# Tuning a nanobody against a DUF4325 domain-containing protein

The starting design is a 126-residue nanobody that sits against a largely helical surface of a DUF4325 domain-containing protein from Bacteroidales. Nothing here is measured in a lab: both the structures and the effect of each mutation come from computer prediction.

Target sequence: MQTLLLADLIGTELQSRTEAKRILTYISSSTYEKDIVIDFQGVMFISRSFADEFCEITEQHKLTHTIDVINKNEYVETVLDIVLRNRYQPKNVPDTGETKTFRDMDSLSEFLLTI

Starting nanobody: QVQLQESGGGLVMTGGSLRLSCAVSGRTLIIDAIAWFRQAPGKEREFVSGMRWDTGRTYSADSVKDRFTISRDKTKNTVYLQMNSLKPEDTAVYYCAALLSPGSSNVYAADKYLYWGQGTQVTVSS

Co-folded model of the target and the binder:
């Protein structure tokens, strides 16, 4: 079992897809650990971009790892809930035969419109 | 997409037992937990019992933890709720629901669960 304390490994305010991708680096370098705990203790803020990439990374690795996510504060929980709903229950959009409804690009556009 | 199908409900006498089944299909990699909720007429949905999908760790409401046991058949992607010592106040429609990865620390709140089954009626008569 490997614990990734994000506040120590990355920071207390997690703002970008690039920062989220650093989690992938730590997971990939752990070649024999099947059980991974991602610990949000001390993380005060995440952006929607970070959250979206984080969800992508966790999904990619669930086939090969058991991933548990702990110690999210209420703000982080709220941002992840918004992002999860956009990723896995995409809103109905006009369909033109494009692949946008299968990707999160349209979810990001709709998210920005809900300001 | 995750699909959930409940079965096993019915009429039972006080003190009796039932086992509910929830067949889980579709994109199961995105599931963090499966939980049972119930709703009596005129009441809000309430949490009953849940299980973390990957680890099998369980959590239950205090009112049922000594009587209800949640389990999983790993070979069939089916989650069970064994209900023993049933009481009339257990009468409700029982729903299984899926919490998606990366999960939520508020696993007891129905509004955190994105996929739901159609429900199965449990009626406990005196």
């Amino acid at each position: 079992m490997q614990t990734l304390l994000l506040a120590d490994l990355i920071g207390t305010e997690l703002q970008s897809r690039t920062e989220a991708k650093r989690i992938l680096t730590y997971i990939s370098s752990s070649t024999y650990e099947k059980d991974i705990v991602i610990d949000f203790q001390g993380v005060m803020f995440i952006s929607r971009s970070f959250a979206d990439e984080f969800c992508e990374i966790t999904e990619q690795h669930k086939l090969t790892h058991t991933i548990d996510v702990i110690n999210k504060n209420e703000y982080v929980e709220t941002v992840l809930d918004i992002v999860l709903r956009n990723r896995y229950q995409p809103k109905n959009v006009p369909d033109t035969g494009e692949t946008k409804t299968f990707r999160d690009m349209d979810s990001l556009s709709e998210f920005l419109l809900t300001i | 997409q995750v699909q959930l199908q409940e079965s096993g409900g019915g009429l039972v006498m006080t003190g009796g037992s039932l086992r509910l089944s929830c067949a889980v299909s579709g994109r199961t990699l995105i599931i963090d937990a499966i939980a049972w909720f119930r709703q009596a007429p005129g009441k809000e949905r309430e949490f009953v019992s849940g299980m973390r999908w990957d680890t099998g760790r369980t959590y239950s409401a205090d009112s049922v933890k000594d009587r209800f046991t949640i389990s999983r058949d790993k070979t069939k992607n089916t989650v069970y709720l064994q209900m023993n010592s049933l009481k009339p106040e257990d009468t409700a429609v029982y729903y299984c629901a899926a919490l998606l990865s990366p999960g939520s620390s508020n696993v007891y709140a129905a509004d955190k669960y994105l996929y739901w089954g159609q429900g199965t009626q449990v009626t406990v008569s005196s």

Numbering runs sequentially along each chain, without an antibody scheme. The binder's CDR1 lies against target Glu59, Lys62, Leu63 and Tyr88, and CDR2 also reaches Lys62. CDR3 makes most of the contacts, including target Lys72, Glu77, Leu84, Arg85 and Tyr88. Each variant mutates the baseline, the best design so far, and is compared with it.

## L29S and L114G

Q: What happens when leucines in CDR1 and CDR3 become serine and glycine?

A: The pair is predicted to be deleterious. Binder Leu29 rests on target Lys62 and Leu63, and binder Leu114 on target Arg85. Without them the complex cannot be modelled reliably. Lost nonpolar surface is a plausible cause, though neither mutation can be singled out. The baseline stays.

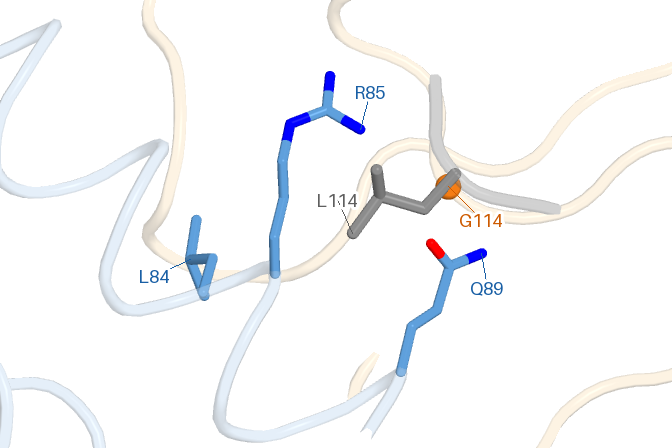
L114G on the earlier pose near target Leu84, Arg85 and Gln89, with the old side chain gray, the new one orange and the target blue. In every panel, a dashed line is a polar contact in that particular model; the discussion ignores those that don't recur across predictions.

## N106Y and D111K

Q: How do a tyrosine and a charge reversal in CDR3 fare together?

A: They are predicted to be neutral and are not kept. Binder Asn106 has no consistent partner, whereas Tyr106 leans on target Glu77. Position 111 hydrogen-bonds to target Arg85 through its backbone, which either side chain permits. Binder Lys112 gains a salt bridge to target Asp81, without net benefit.

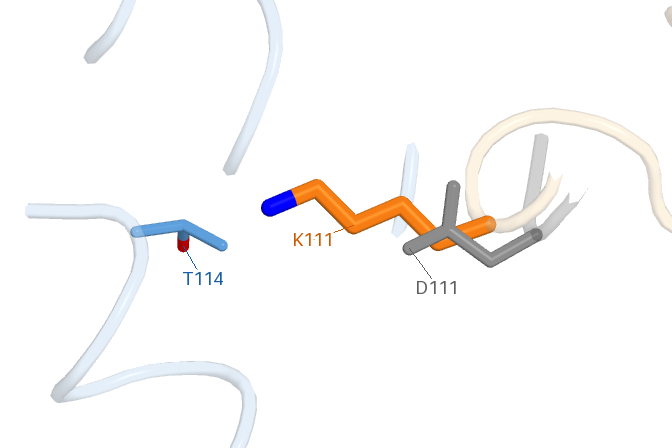
D111K, shown with target Thr114.

## S101R

Q: Does arginine suit position 101 in CDR3?

A: It is predicted to diminish binding sharply. Binder Ser101 hydrogen-bonds to target Lys62, and arginine leaves the docking uncertain. A long, charged side chain may be hard to bury here, near target Lys62 and Leu84. The baseline is unchanged.

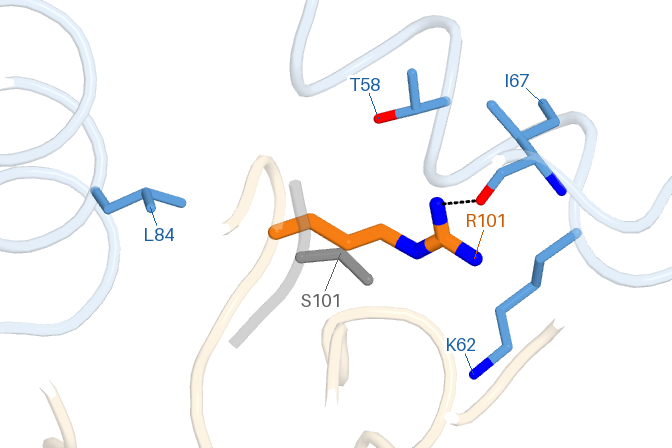
S101R, with target Thr58, Lys62, Ile67 and Leu84.

## K112E

Q: What does reversing the charge at CDR3 position 112 do?

A: The reversal is expected to reduce affinity greatly and is dropped. Binder Lys112 only grazes target Asp81 and Arg85, yet glutamate yields no dependable complex. Repulsion from Asp81 is a likely reason, so even a light contact can constrain charge.

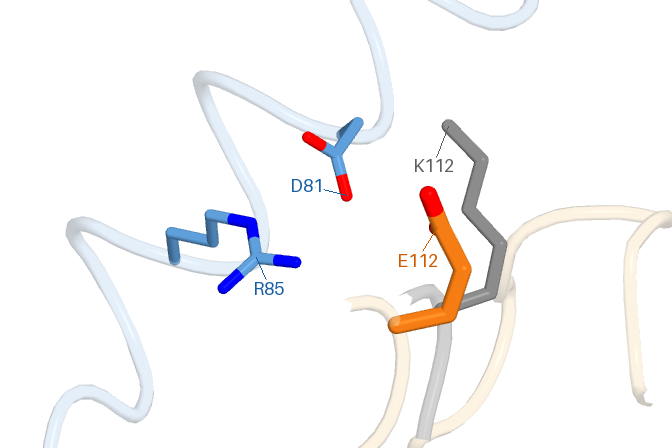
K112E beside target Asp81 and Arg85.

## S101I

Q: What about isoleucine at position 101?

A: This is predicted to be beneficial. The serine's hydrogen bond to target Lys62 gives way to packing against target Glu77, Asp81 and Leu84, suggesting that a branched, nonpolar group fits this helix face. Binder Pro102 trades contacts with target Phe54, Cys55 and Leu84 for a backbone hydrogen bond to Lys72, and binder Lys112 pairs with target Asp81. S101I joins the baseline.

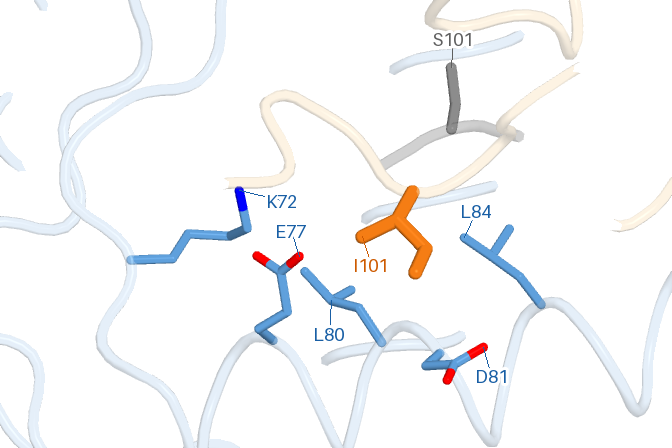
S101I, with the old binder laid onto the new pose, among target Lys72, Glu77, Leu80, Asp81 and Leu84.

## D32Q

Q: What follows from swapping a CDR1 aspartate for glutamine?

A: The swap is predicted to be harmful. Binder Asp32 skims target Lys62, and Gln32 also brushes Ile67 and Asp68. Binder Arg52 gains a salt bridge to target Asp68, but binder Ile101 leaves the target's Glu77, Asp81 and Leu84 for Lys62. That indirect loss may explain the result. Asp32 stays.

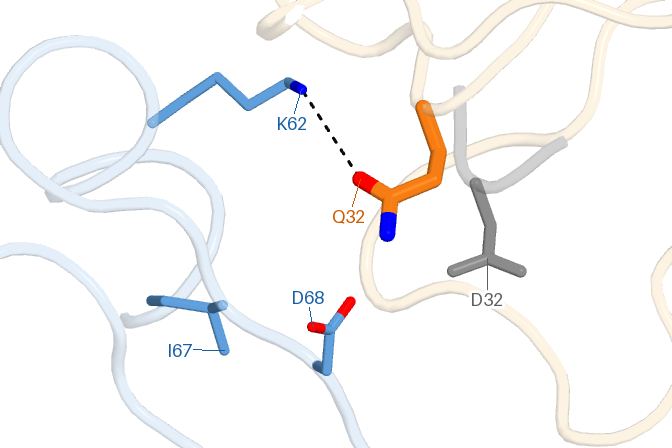
D32Q near target Lys62, Ile67 and Asp68.

## L100D

Q: How does aspartate do at CDR3 position 100?

A: It is predicted to be strongly deleterious. Binder Leu100 lies against the ring of target Tyr88, and aspartate gives no trustworthy binding arrangement. A short, charged group is probably a poor cover for an aromatic surface. The baseline keeps leucine.

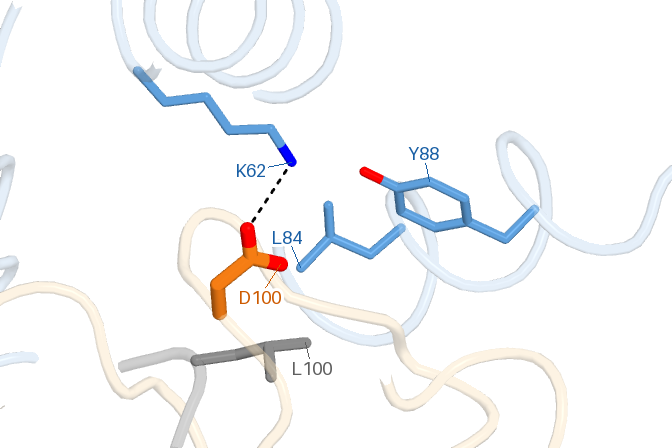
L100D, with target Lys62, Leu84 and Tyr88.

## I101D

Q: And aspartate at position 101?

A: Affinity is expected to fall steeply, so Ile101 remains. Its contacts with target Glu77, Asp81 and Leu84 give way to an unresolved interface. Aspartate would remove nonpolar packing and bring negative charge close to two acids.

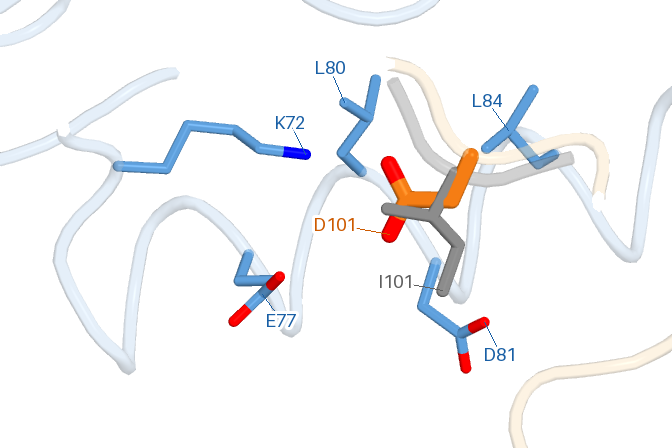
I101D among target Lys72, Glu77, Leu80, Asp81 and Leu84.

## L100Q

Q: What does uncharged glutamine do at position 100?

A: It is predicted to be very harmful and is discarded. With binder Leu100 gone from target Tyr88, placement is again unreliable. Charge alone therefore seems not to explain the aspartate result, and the position appears to need hydrophobic character.

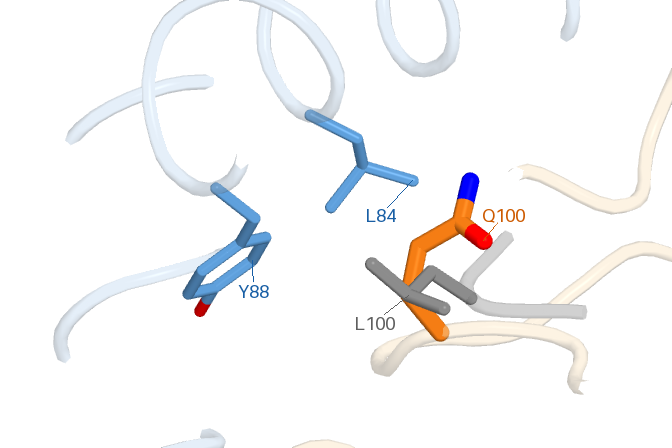
L100Q beside target Leu84 and Tyr88.

## T55F

Q: What comes of putting phenylalanine into CDR2?

A: T55F is predicted to boost binding. Binder Thr55 hardly reaches target Thr66 and Asp68, while Phe55 lies across Thr66, Ile67 and Asp68. The broad ring probably covers strand surface that threonine leaves open. Binder Arg52 also gains a salt bridge to target Asp68, although binder Asp54 stops resting on target Lys62. This variant becomes the baseline.

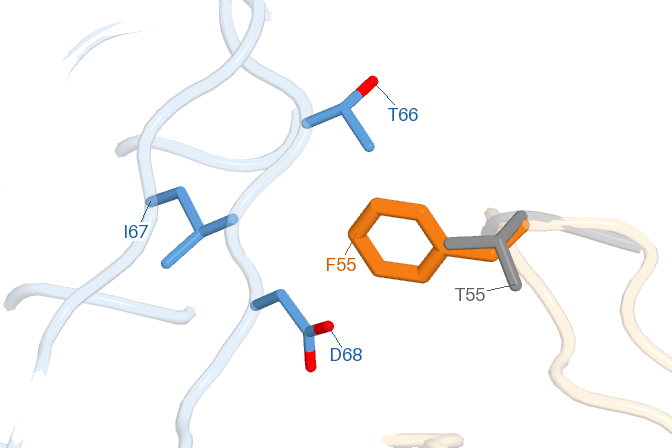
T55F, with the old binder laid onto the new pose, at target Thr66, Ile67 and Asp68.

## N106K and D111E

Q: How do lysine at 106 and glutamate at 111 affect the design?

A: Together they are expected to enhance affinity. Binder Asn106, which in this baseline hydrogen-bonds to target Glu77, becomes a lysine forming a salt bridge with target Glu74. Binder Glu111 preserves the backbone bond to target Arg85. The new charge pair is an appealing explanation, but neither mutation is tested alone. Both are carried forward.

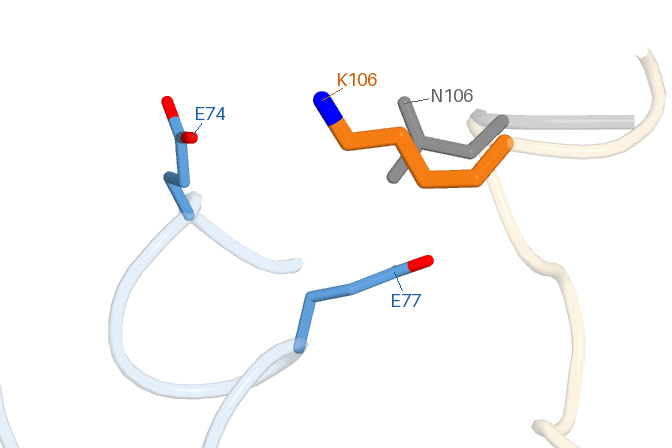
N106K near target Glu74 and Glu77.

## S105L

Q: What is the effect of leucine at CDR3 position 105?

A: It is predicted to diminish binding. The backbone of binder Ser105 hydrogen-bonds to target Glu77, which Leu105 only brushes. A bulky, nonpolar group may unsettle the loop beside this acid. Elsewhere, binder Asp54 pairs with target Lys62, while binder Arg27 approaches the like-charged target Arg87. Serine is retained.

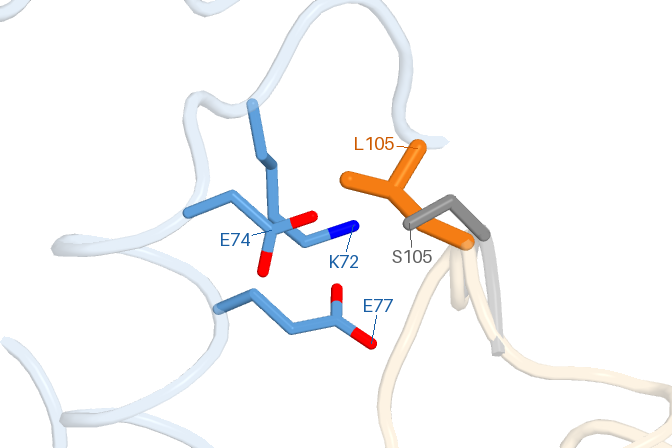
S105L, with target Lys72, Glu74 and Glu77.

## L29S

Q: What does L29S do on its own?

A: It is predicted to be harmless, with no gain, so the baseline stands. Binder Leu29 touches target Leu63 and makes a backbone bond to Lys62, whereas Ser29 hydrogen-bonds to target Glu59. A few other contacts come and go. This tolerance hints that L114G drives the earlier pair's loss, although the baseline has since changed.

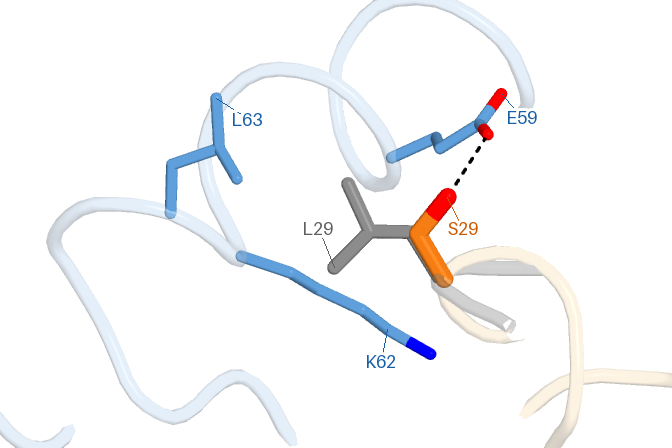
L29S near target Glu59, Lys62 and Leu63.

## L100E

Q: How does glutamate fare at position 100?

A: A large drop in affinity is expected, and leucine stays. Binder Leu100's contact with target Tyr88 is replaced by no credible docking. Glutamate reaches farther than aspartate, but polarity appears to be the problem shared by all three replacements.

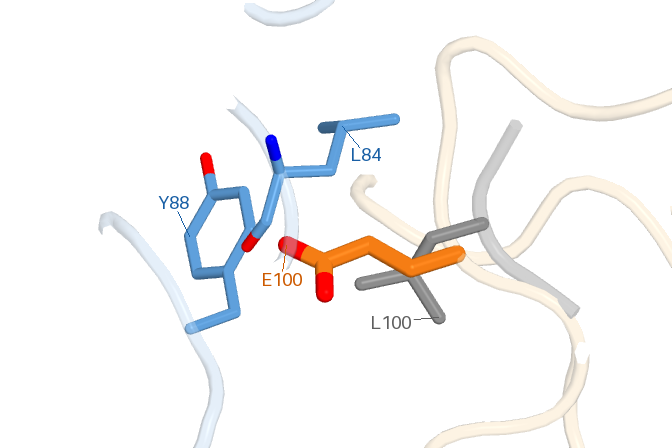
L100E on the earlier pose, beside target Leu84 and Tyr88.

## G103N

Q: What happens when CDR3 position 103 gains a side chain?

A: Asparagine is predicted to be helpful. Binder Asn103 keeps glycine's backbone bond to target Lys72 and adds a hydrogen bond to the backbone of target Val69, while binder Ser105 gains one to target Glu77. These seem to outweigh losses elsewhere, including binder Arg57's salt bridge to target Asp68. G103N enters the baseline.

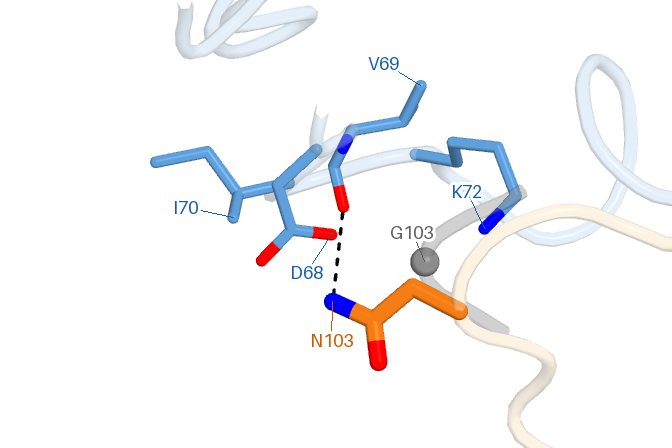
G103N alongside target Asp68, Val69, Ile70 and Lys72.

## P102F

Q: What does phenylalanine do in place of the CDR3 proline?

A: P102F is predicted to be severely deleterious. Binder Pro102 rests on target Val69, and Phe102 additionally reaches target Phe54, Cys55, Thr58, Leu80 and Leu84. However, the nanobody shifts: its Ile101 loses target Glu77 and Asp81, and its Asp32 nears the like-charged target Asp68. The ring apparently fits at the expense of the surrounding interface, so proline remains.

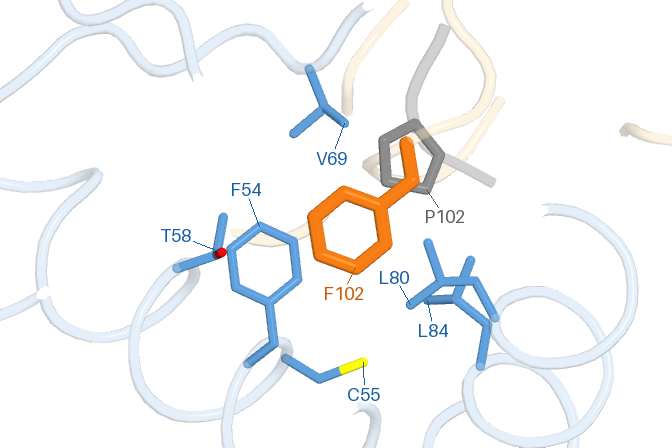
P102F among target Phe54, Cys55, Thr58, Val69, Leu80 and Leu84.

## R52S and F55Y

Q: How does CDR2 respond to serine at 52 with tyrosine at 55?

A: The combination is predicted to diminish binding markedly and is set aside. In the baseline, binder Arg52 forms a salt bridge with target Asp68, and binder Phe55 covers target Thr66 and Asp68. The variant cannot be placed with confidence. The missing charge, the added hydroxyl or both could be responsible.

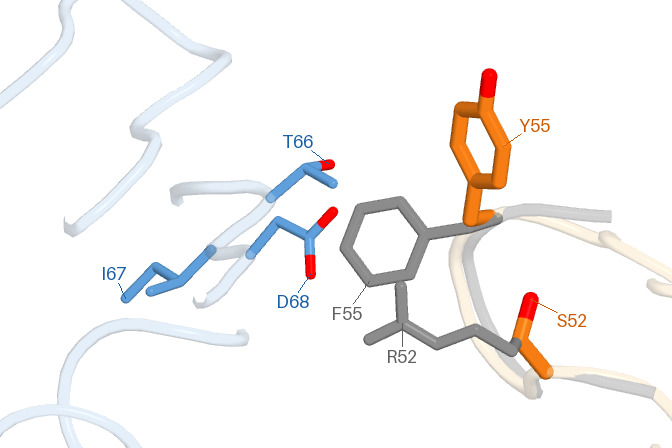
R52S and F55Y on the earlier pose, with target Thr66, Ile67 and Asp68.

## S105G

Q: What about glycine at position 105?

A: It is expected to reduce affinity substantially. Binder Ser105 holds target Glu77 through both backbone and side chain, and glycine leaves the complex poorly defined. It removes the hydroxyl and may loosen the loop. Taken with leucine, this suggests a need for a small polar side chain. Ser105 stays.

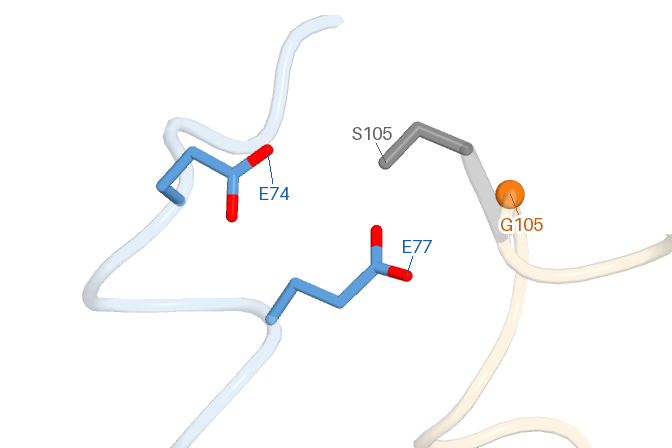
S105G on the earlier pose, near target Glu74 and Glu77.

## The resulting design

The best design carries T55F, S101I, G103N, N106K and D111E. Its interface is modelled with confidence, and it is predicted to bind far better than the start.

Final nanobody: QVQLQESGGGLVMTGGSLRLSCAVSGRTLIIDAIAWFRQAPGKEREFVSGMRWDFGRTYSADSVKDRFTISRDKTKNTVYLQMNSLKPEDTAVYYCAALLIPNSSKVYAAEKYLYWGQGTQVTVSS

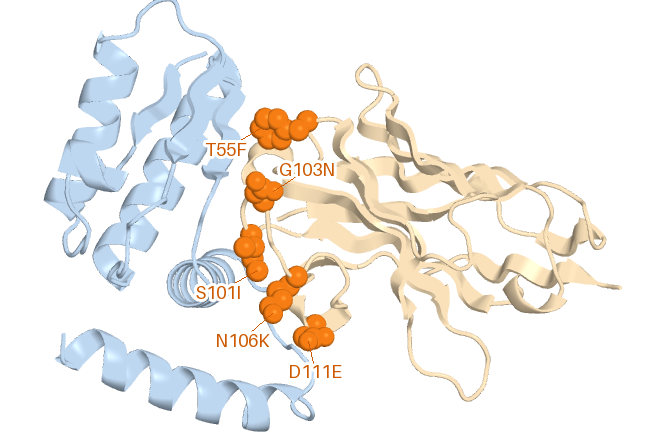
The whole final complex, with the target pale blue, the binder pale orange and the mutated side chains as orange spheres.

## What this target wants from a binder

The predictions favor a CDR3 with a nonpolar core: binder Leu100 against target Tyr88, Ile101 against the helix around target Leu84, and compact Pro102 against target Val69. Around it they favor polar anchors, with binder Asn103 bonding to target Val69 and Lys72, and binder Ser104 and Ser105 holding target Glu77.

Positive side chains appear to suit the target's acids: binder Lys112 faces Asp81 and, with less direct evidence, binder Lys106 faces Glu74 and Arg52 faces Asp68. An aromatic ring at binder position 55 suits the target strand from Thr66 to Asp68. Binder Asp32 and probably Leu114 are worth keeping, while position 29 tolerates serine.

The predictions disfavor polar residues at binder position 100, either charge at 101, a bulky ring at 102, leucine or glycine at 105, and an acid at 112. Extra contacts appear to help only when the rest of the interface stays seated.